Biochemist: The target is kinesin light chain from Dikarya: MGNLARTYSDQGRLDEAEKLEVQVLDSRKRLLGDKHPDTLLSMGNLAATHRDLDRWQEAEDLATRCFFLRVKVLGKQHPKTLVALNRLVMIYEHNGKPEAAEVLKEGGTLKDASVV

The starting nanobody, numbered sequentially along its chain, is: QVQLVESGGGLAKPGGSLRLSCVATGTLFRIMPMGWYRQAPGKDRELVAEILPGGYIDYADSVKGRFTISRDDAKNAVYLQMSDLKSEDTAVYYCNIDAPYGRSFFSSSYDYWGQGTRVTVSS

Predicted complex (target, then binder):
Amino acid sequence: MGNLARTYSDQGRLDEAEKLEVQVLDSRKRLLGDKHPDTLLSMGNLAATHRDLDRWQEAEDLATRCFFLRVKVLGKQHPKTLVALNRLVMIYEHNGKPEAAEVLKEGGTLKDASVV
Amino acid sequence: QVQLVESGGGLAKPGGSLRLSCVATGTLFRIMPMGWYRQAPGKDRELVAEILPGGYIDYADSVKGRFTISRDDAKNAVYLQMSDLKSEDTAVYYCNIDAPYGRSFFSSSYDYWGQGTRVTVSS
């Protein structure tokens, strides 16, 4: 099952993966709401696909939403919140926002939370 | 140092409208959860509306459909558009940065609050 997600990361298949992931996210928002764990998982997956497609601003928008919702729902030290934090930090660094990335790392307490 | 300055309060009639504004300085506004709280005389402070980075919005049930929160990251501002005002909306309204994290940027032990702006709804 994990190999299917990696297979979709191939060239050409990323565009197909993105299309499907947009539809899944929209459906989960409508049926389950923005805060549901499956909706948040879909946000993270689409953010990663946008990053892999070199669509860094769109990746930033979704990763931001996912991280702050996970903080609200699961707390800042939850493993899934820390995964979302690490993704958002890398995206901010790529997008020329190192001050914001540094604040998130310090405020997100990667050192204190024993980040995996 | 973080400062929050509220404005736009005042006297309104039932059914009327007001627009509250809050301008933040001394912070990286676009990565801050922002909210409006209110405190009526003799009551505890209660959440009115919250807006997270990335655009998630939550409202108290008592104001859904009547109030709208928004943010302008370029102006470091958060707004509360209040419509169909009722006497129970009479309160001091406070702008807040809700810091769900904060060690080197925010203290882990407190939120930032403005001084408040008074809203009075009476005939």

Structural biologist: All structures and binding outcomes here are computational predictions, and none comes from an assay.

Biochemist: Take L28I/G102D. L28 in CDR1 rests on the target's E99 and V103, while G102 in CDR3 grazes its K76 and G107. Would dropping this design mean missing a better binder?

Structural biologist: No, predicted binding falls sharply, and no reliable pose emerges. Aspartate may restrict a loop that needs glycine's flexibility, but the replacements aren't separated here.

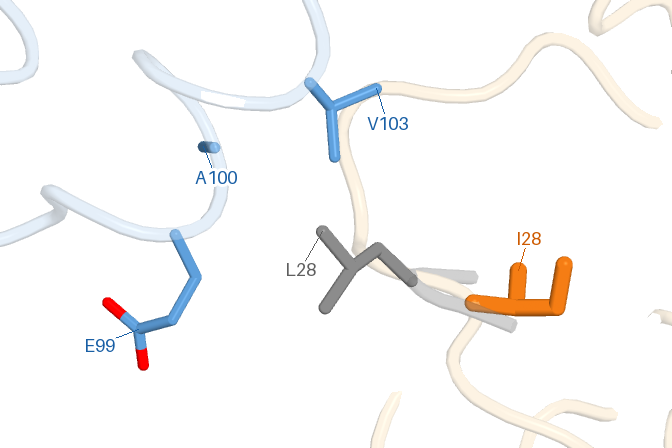
L28I beside the target's E99, A100 and V103, with the old side chain gray, the new one orange and target residues blue. Only one of the repeated predictions is pictured each time, with dashes for its possible hydrogen bonds; the description keeps to bonds found in a majority of the models.

Biochemist: How does L28W/Y101M rank against the template, our best design so far? L28 meets the target's E99 and V103, and Y101 in CDR3 its F68 and G107.

Structural biologist: Below it in predicted binding, with no dependable pose. Tryptophan could be too bulky against the helix, or methionine a poor substitute for a ring.

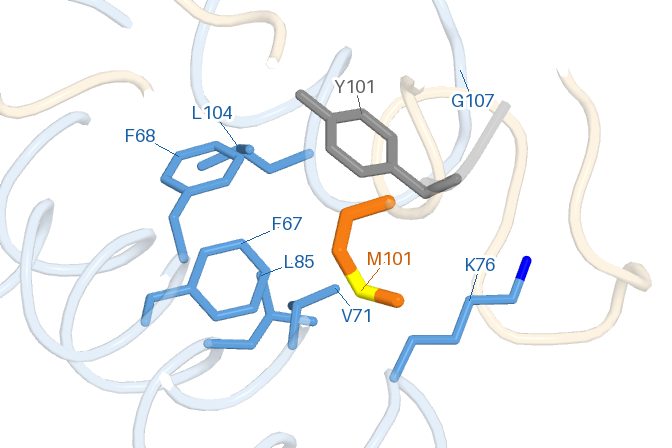
Y101M with target residues including F68 and G107.

Biochemist: In CDR2, G55 skims the target's R65, and Y56 lies against its D34, K35, L69 and K72. Would G55N/Y56E make a poorer binder?

Structural biologist: Yes, a much poorer one in the prediction, and its placement is uncertain. Losing either glycine's flexibility or tyrosine's broad surface could be responsible.

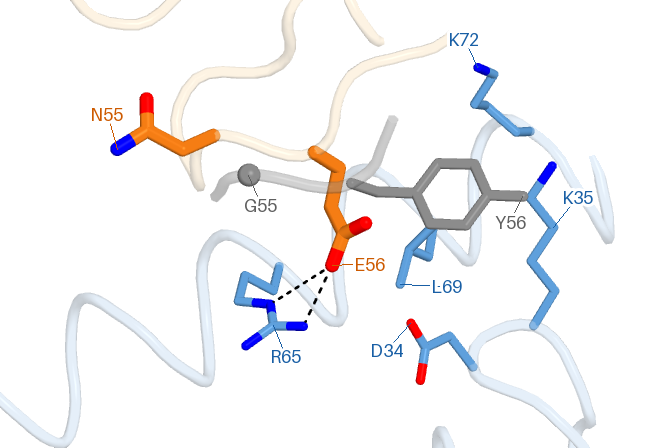
G55N/Y56E near the target's D34, K35, R65, L69 and K72.

Biochemist: The backbone of G54 in CDR2 hydrogen-bonds to the target's R65. What is the expected effect of G54N?

Structural biologist: Greatly diminished binding, without a trustworthy pose. This replacement stands alone, so I infer that a side chain here crowds the target helix or distorts the turn making that bond.

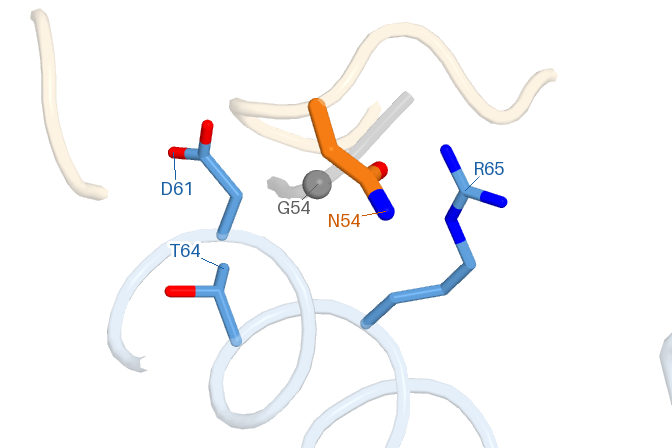
G54N beside the target's D61, T64 and R65.

Biochemist: Y56R/Y101W changes the tyrosine on the target's D34, K35, L69 and K72, and the one on its F68 and G107. Gain, loss or neutral?

Structural biologist: A large predicted loss, with no convincing pose. Arginine might be repelled by the target's lysines, or tryptophan might not fit.

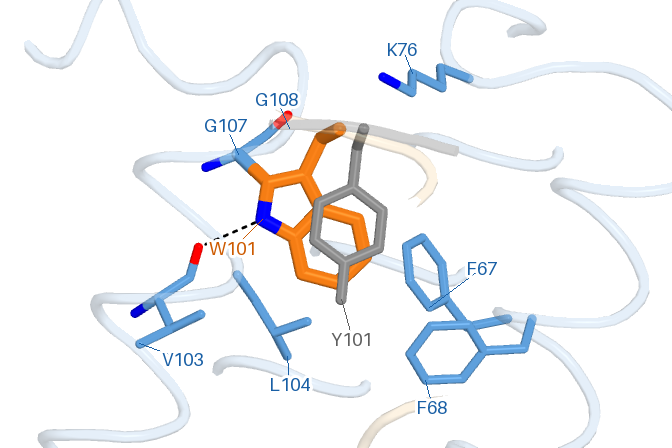
Y101W with target residues including F68, L104 and G107.

Biochemist: L52 in CDR2 and Y101 both touch the target's F68, and Y101 also reaches its G107. Can I drop L52W/Y101F?

Structural biologist: Yes, computed binding declines steeply and the pose is unresolved. Phenylalanine removes only a hydroxyl, so I suspect tryptophan's bulk, though neither is isolated.

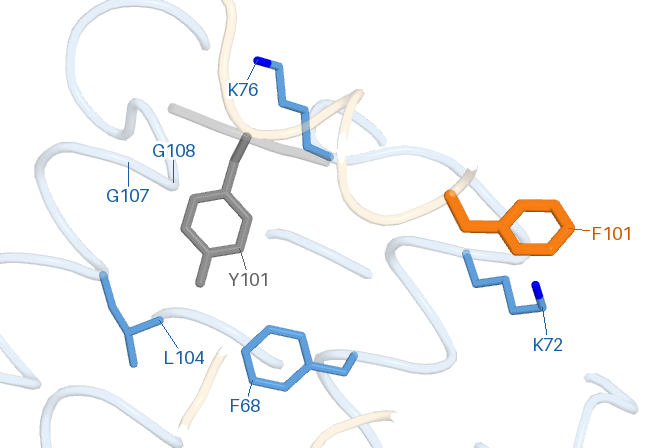
Y101F, laid onto the earlier design's pose, with target residues including F68 and G107.

Biochemist: R30 in CDR1 sits near the target's similarly charged K97, and S107 in CDR3 has no lasting contact. Where does R30E/S107G rank?

Structural biologist: Above the template in predicted binding, so it becomes the new template. The pose shifts and E30 forms a salt bridge with K97, while the binder's G107 still has no steady partner. Turning repulsion into attraction is plausible as the cause, but the glycine may contribute.

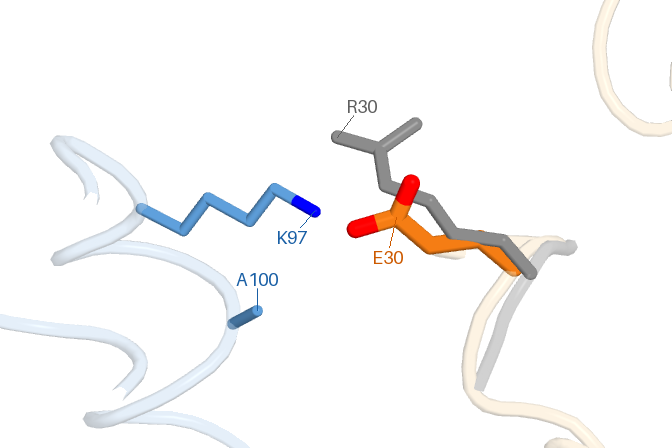
R30E beside the target's K97 and A100.

Biochemist: In this template, L28 contacts the target's E99, A100 and V103. Would L28I alone weaken binding?

Structural biologist: No, it is predicted to bind better, and we carry it forward. I28 keeps the same partners, and the binder's E30 now lies near the target's E60, a like charge. The contacts don't explain the gain, though isoleucine's branching may fit the helix better. This casts suspicion on G102D in the earlier pair, albeit on a different template.

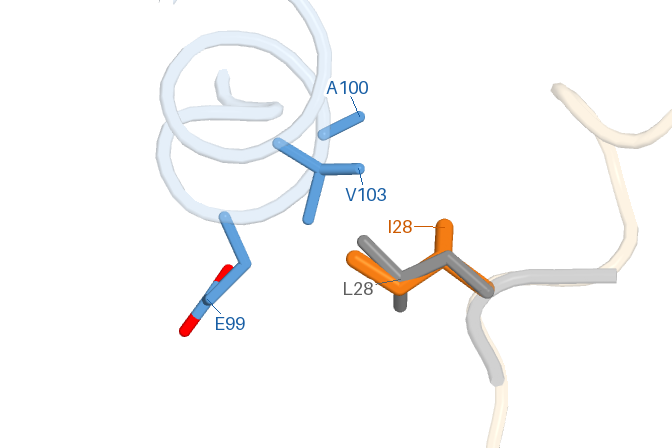
L28I against the target's E99, A100 and V103.

Biochemist: What should I expect from L52D/Y56W? L52 leans on the target's F68, and Y56 on its D34, K35, L69 and K72.

Structural biologist: Far weaker predicted binding, and no credible pose. Burying aspartate against a phenyl ring would be costly, although the larger ring at 56 could also interfere.

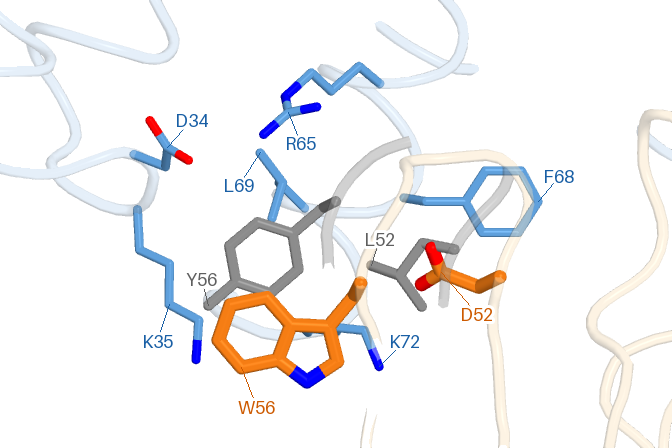
L52D/Y56W with target residues including F68, L69 and K72.

Biochemist: Y56 has those same partners, and G102 now brushes the target's E106 and G107. How would you label Y56K/G102S?

Structural biologist: A heavy predicted loss, with no firm placement. Lysine would bring positive charge toward the target's K35 and K72, and serine could constrain CDR3. Either might be enough.

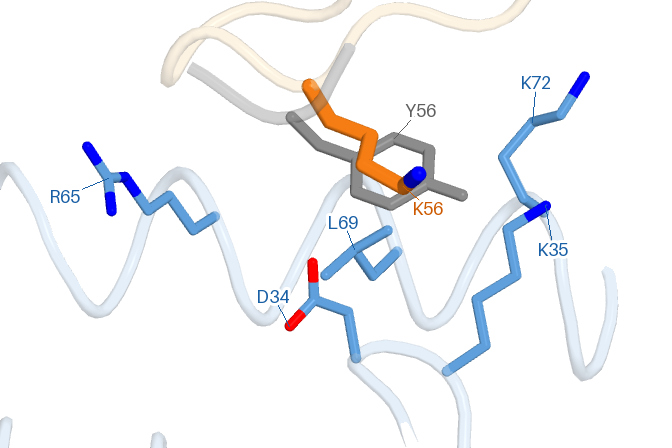
Y56K near the target's D34, K35, R65, L69 and K72.

Biochemist: L52V shortens the leucine against the target's F68. Would I miss a better binder by leaving it out?

Structural biologist: No, predicted binding drops sharply, and no pose is reliable. Valine is hydrophobic too, so leucine's reach and shape probably matter.

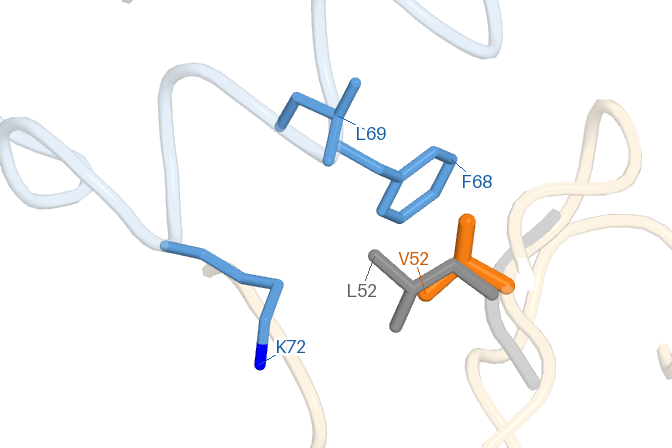
L52V beside the target's F68, L69 and K72.

Biochemist: Neither I57 in CDR2 nor D111 in CDR3 holds a steady target contact. How does I57T/D111N rank?

Structural biologist: Higher in predicted binding, making it the template. Neither new residue engages the target steadily, but the pose moves. The binder's F106 gains the target's G107, while P100 leaves the target's V71 and Y101 leaves its F68 and G107. The benefit seems indirect, and I can't assign it to either replacement.

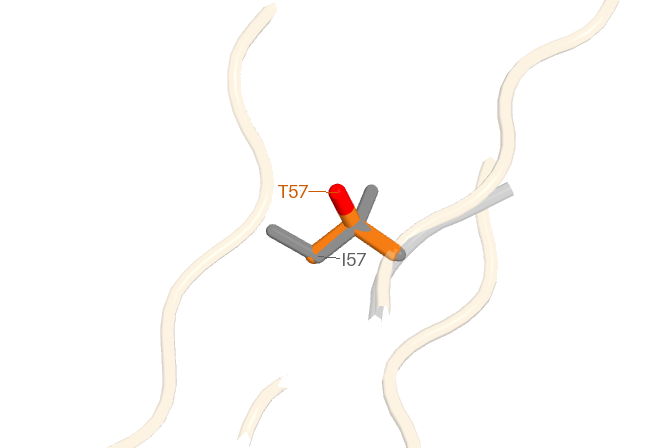
I57T, with no target residue close enough to be drawn.

Biochemist: F105 in CDR3 now nestles against the target's F67, F68 and K76, with a backbone hydrogen bond to K76. L52 also meets F68. Would L52Y/F105N bind more poorly?

Structural biologist: Yes, far more poorly, by prediction. Y52 touches the target's F68 and K72, but N105 only grazes its Q77. In the shifted pose, the binder's F106 loses the target's G107, P100 regains V71, and Y101 meets F68 and L104. Tyrosine may displace the binder, or the loss of F105's packing may go uncompensated.

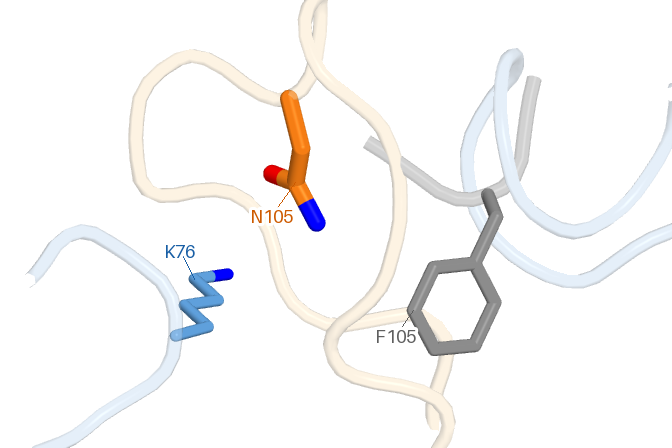
F105N near the target's K76, with the old binder laid onto the new pose.

Biochemist: What is the expected effect of Y56F, at the ring touching the target's D34, K35, L69 and K72?

Structural biologist: Essentially no change in predicted binding, so the template stays. F56 keeps those partners despite a shift in pose, suggesting the hydroxyl adds little.

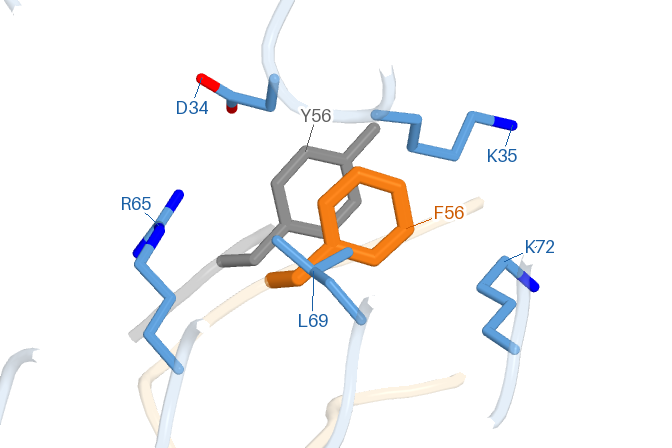
Y56F among the target's D34, K35, R65, L69 and K72.

Biochemist: Y56D/F105Y alters that same ring and the one on the target's F67, F68 and K76. Gain, loss or neutral?

Structural biologist: About neutral in the prediction, and we keep the template. The pose shifts, with D56 touching the target's L69 and forming a salt bridge to its R65. The binder's G54 loses its bond to R65, and Y105 only skims the target's Q77. The new bridge may offset those losses, so neither original ring appears indispensable.

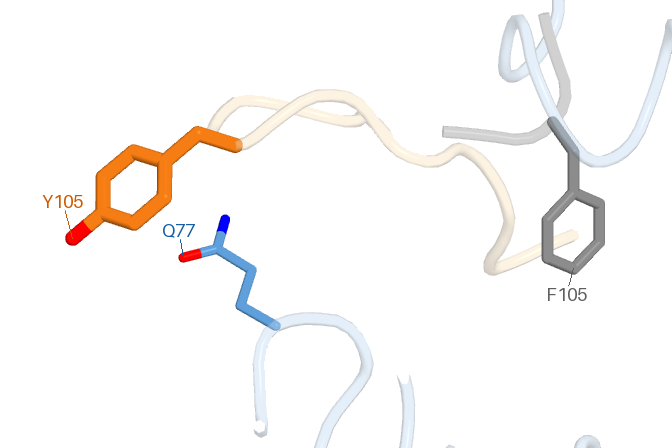
F105Y near the target's Q77, with the old binder laid onto the new pose.

Biochemist: I31 in CDR1 sits against the target's Y92, A100, V103 and L104, while R103 in CDR3 has no stable partner. Can I set I31P/R103N aside?

Structural biologist: Yes, modelled binding is much weaker. The pose changes, P31 keeps the other partners but loses Y92, and the binder's I28 loses the target's A100. N103 just brushes the target's K76. Proline may underfill this hydrophobic patch or bend CDR1, though R103N could share the blame.

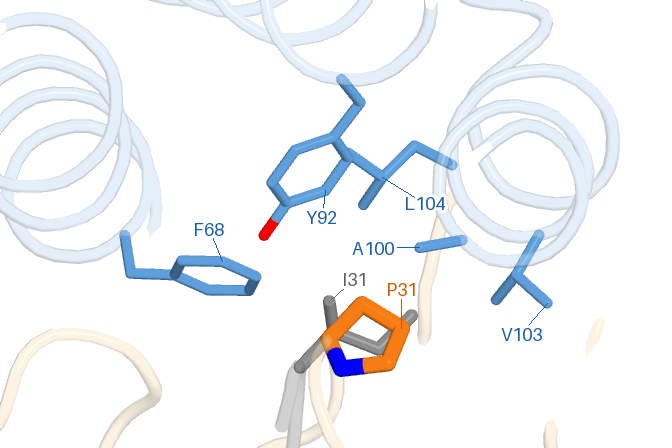
I31P with the target's F68, Y92, A100, V103 and L104.

Biochemist: P53 in CDR2 rests on the target's F68, and S104 in CDR3 lightly touches its G107. Where does P53Y/S104G rank?

Structural biologist: Far below the template in predicted binding, without a dependable pose. Tyrosine could disrupt a compact turn, or glycine could loosen CDR3.

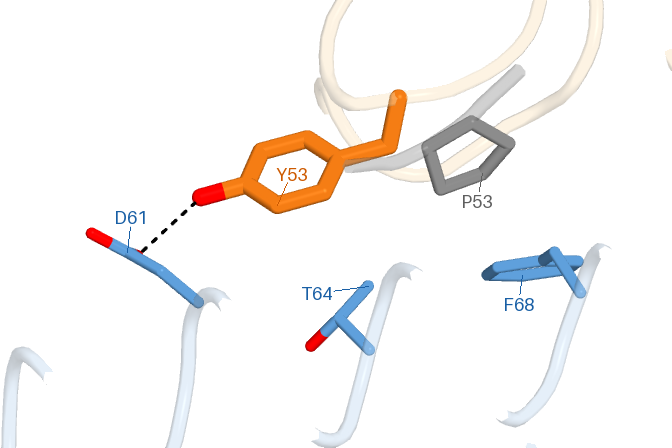
P53Y beside the target's D61, T64 and F68.

Biochemist: Which design is best overall, and what does this target want?

Structural biologist: The best carries L28I/R30E/I57T/S107G/D111N. It is predicted to bind far better than the start, with a confidently modelled interface: QVQLVESGGGLAKPGGSLRLSCVATGTIFEIMPMGWYRQAPGKDRELVAEILPGGYTDYADSVKGRFTISRDDAKNAVYLQMSDLKSEDTAVYYCNIDAPYGRSFFGSSYNYWGQGTRVTVSS

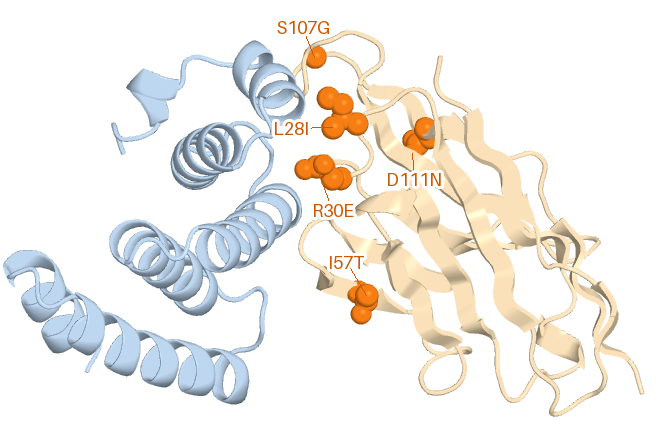
The final complex, with the target pale blue, the binder pale orange and side chains that differ from the start as orange spheres.

Structural biologist: The predictions favor isoleucines at binder positions 28 and 31 against the target's helical patch around A100 and V103, and glutamate at 30 facing its K97. The target's F68 is best served by the binder's L52, P53 and F105, with F106 alongside on the target's G107. The binder's E50 pairs with the target's K72, and G54 bonds to its R65. Position 56 accepts tyrosine or phenylalanine, and aspartate at least alongside F105Y.

The predictions argue against shortening L52 or replacing G54 with asparagine. Less certainly, because these come in pairs, they disfavor bulk or charge at 52, positive charge at 56, proline at 31, tyrosine at 53 and replacing G102.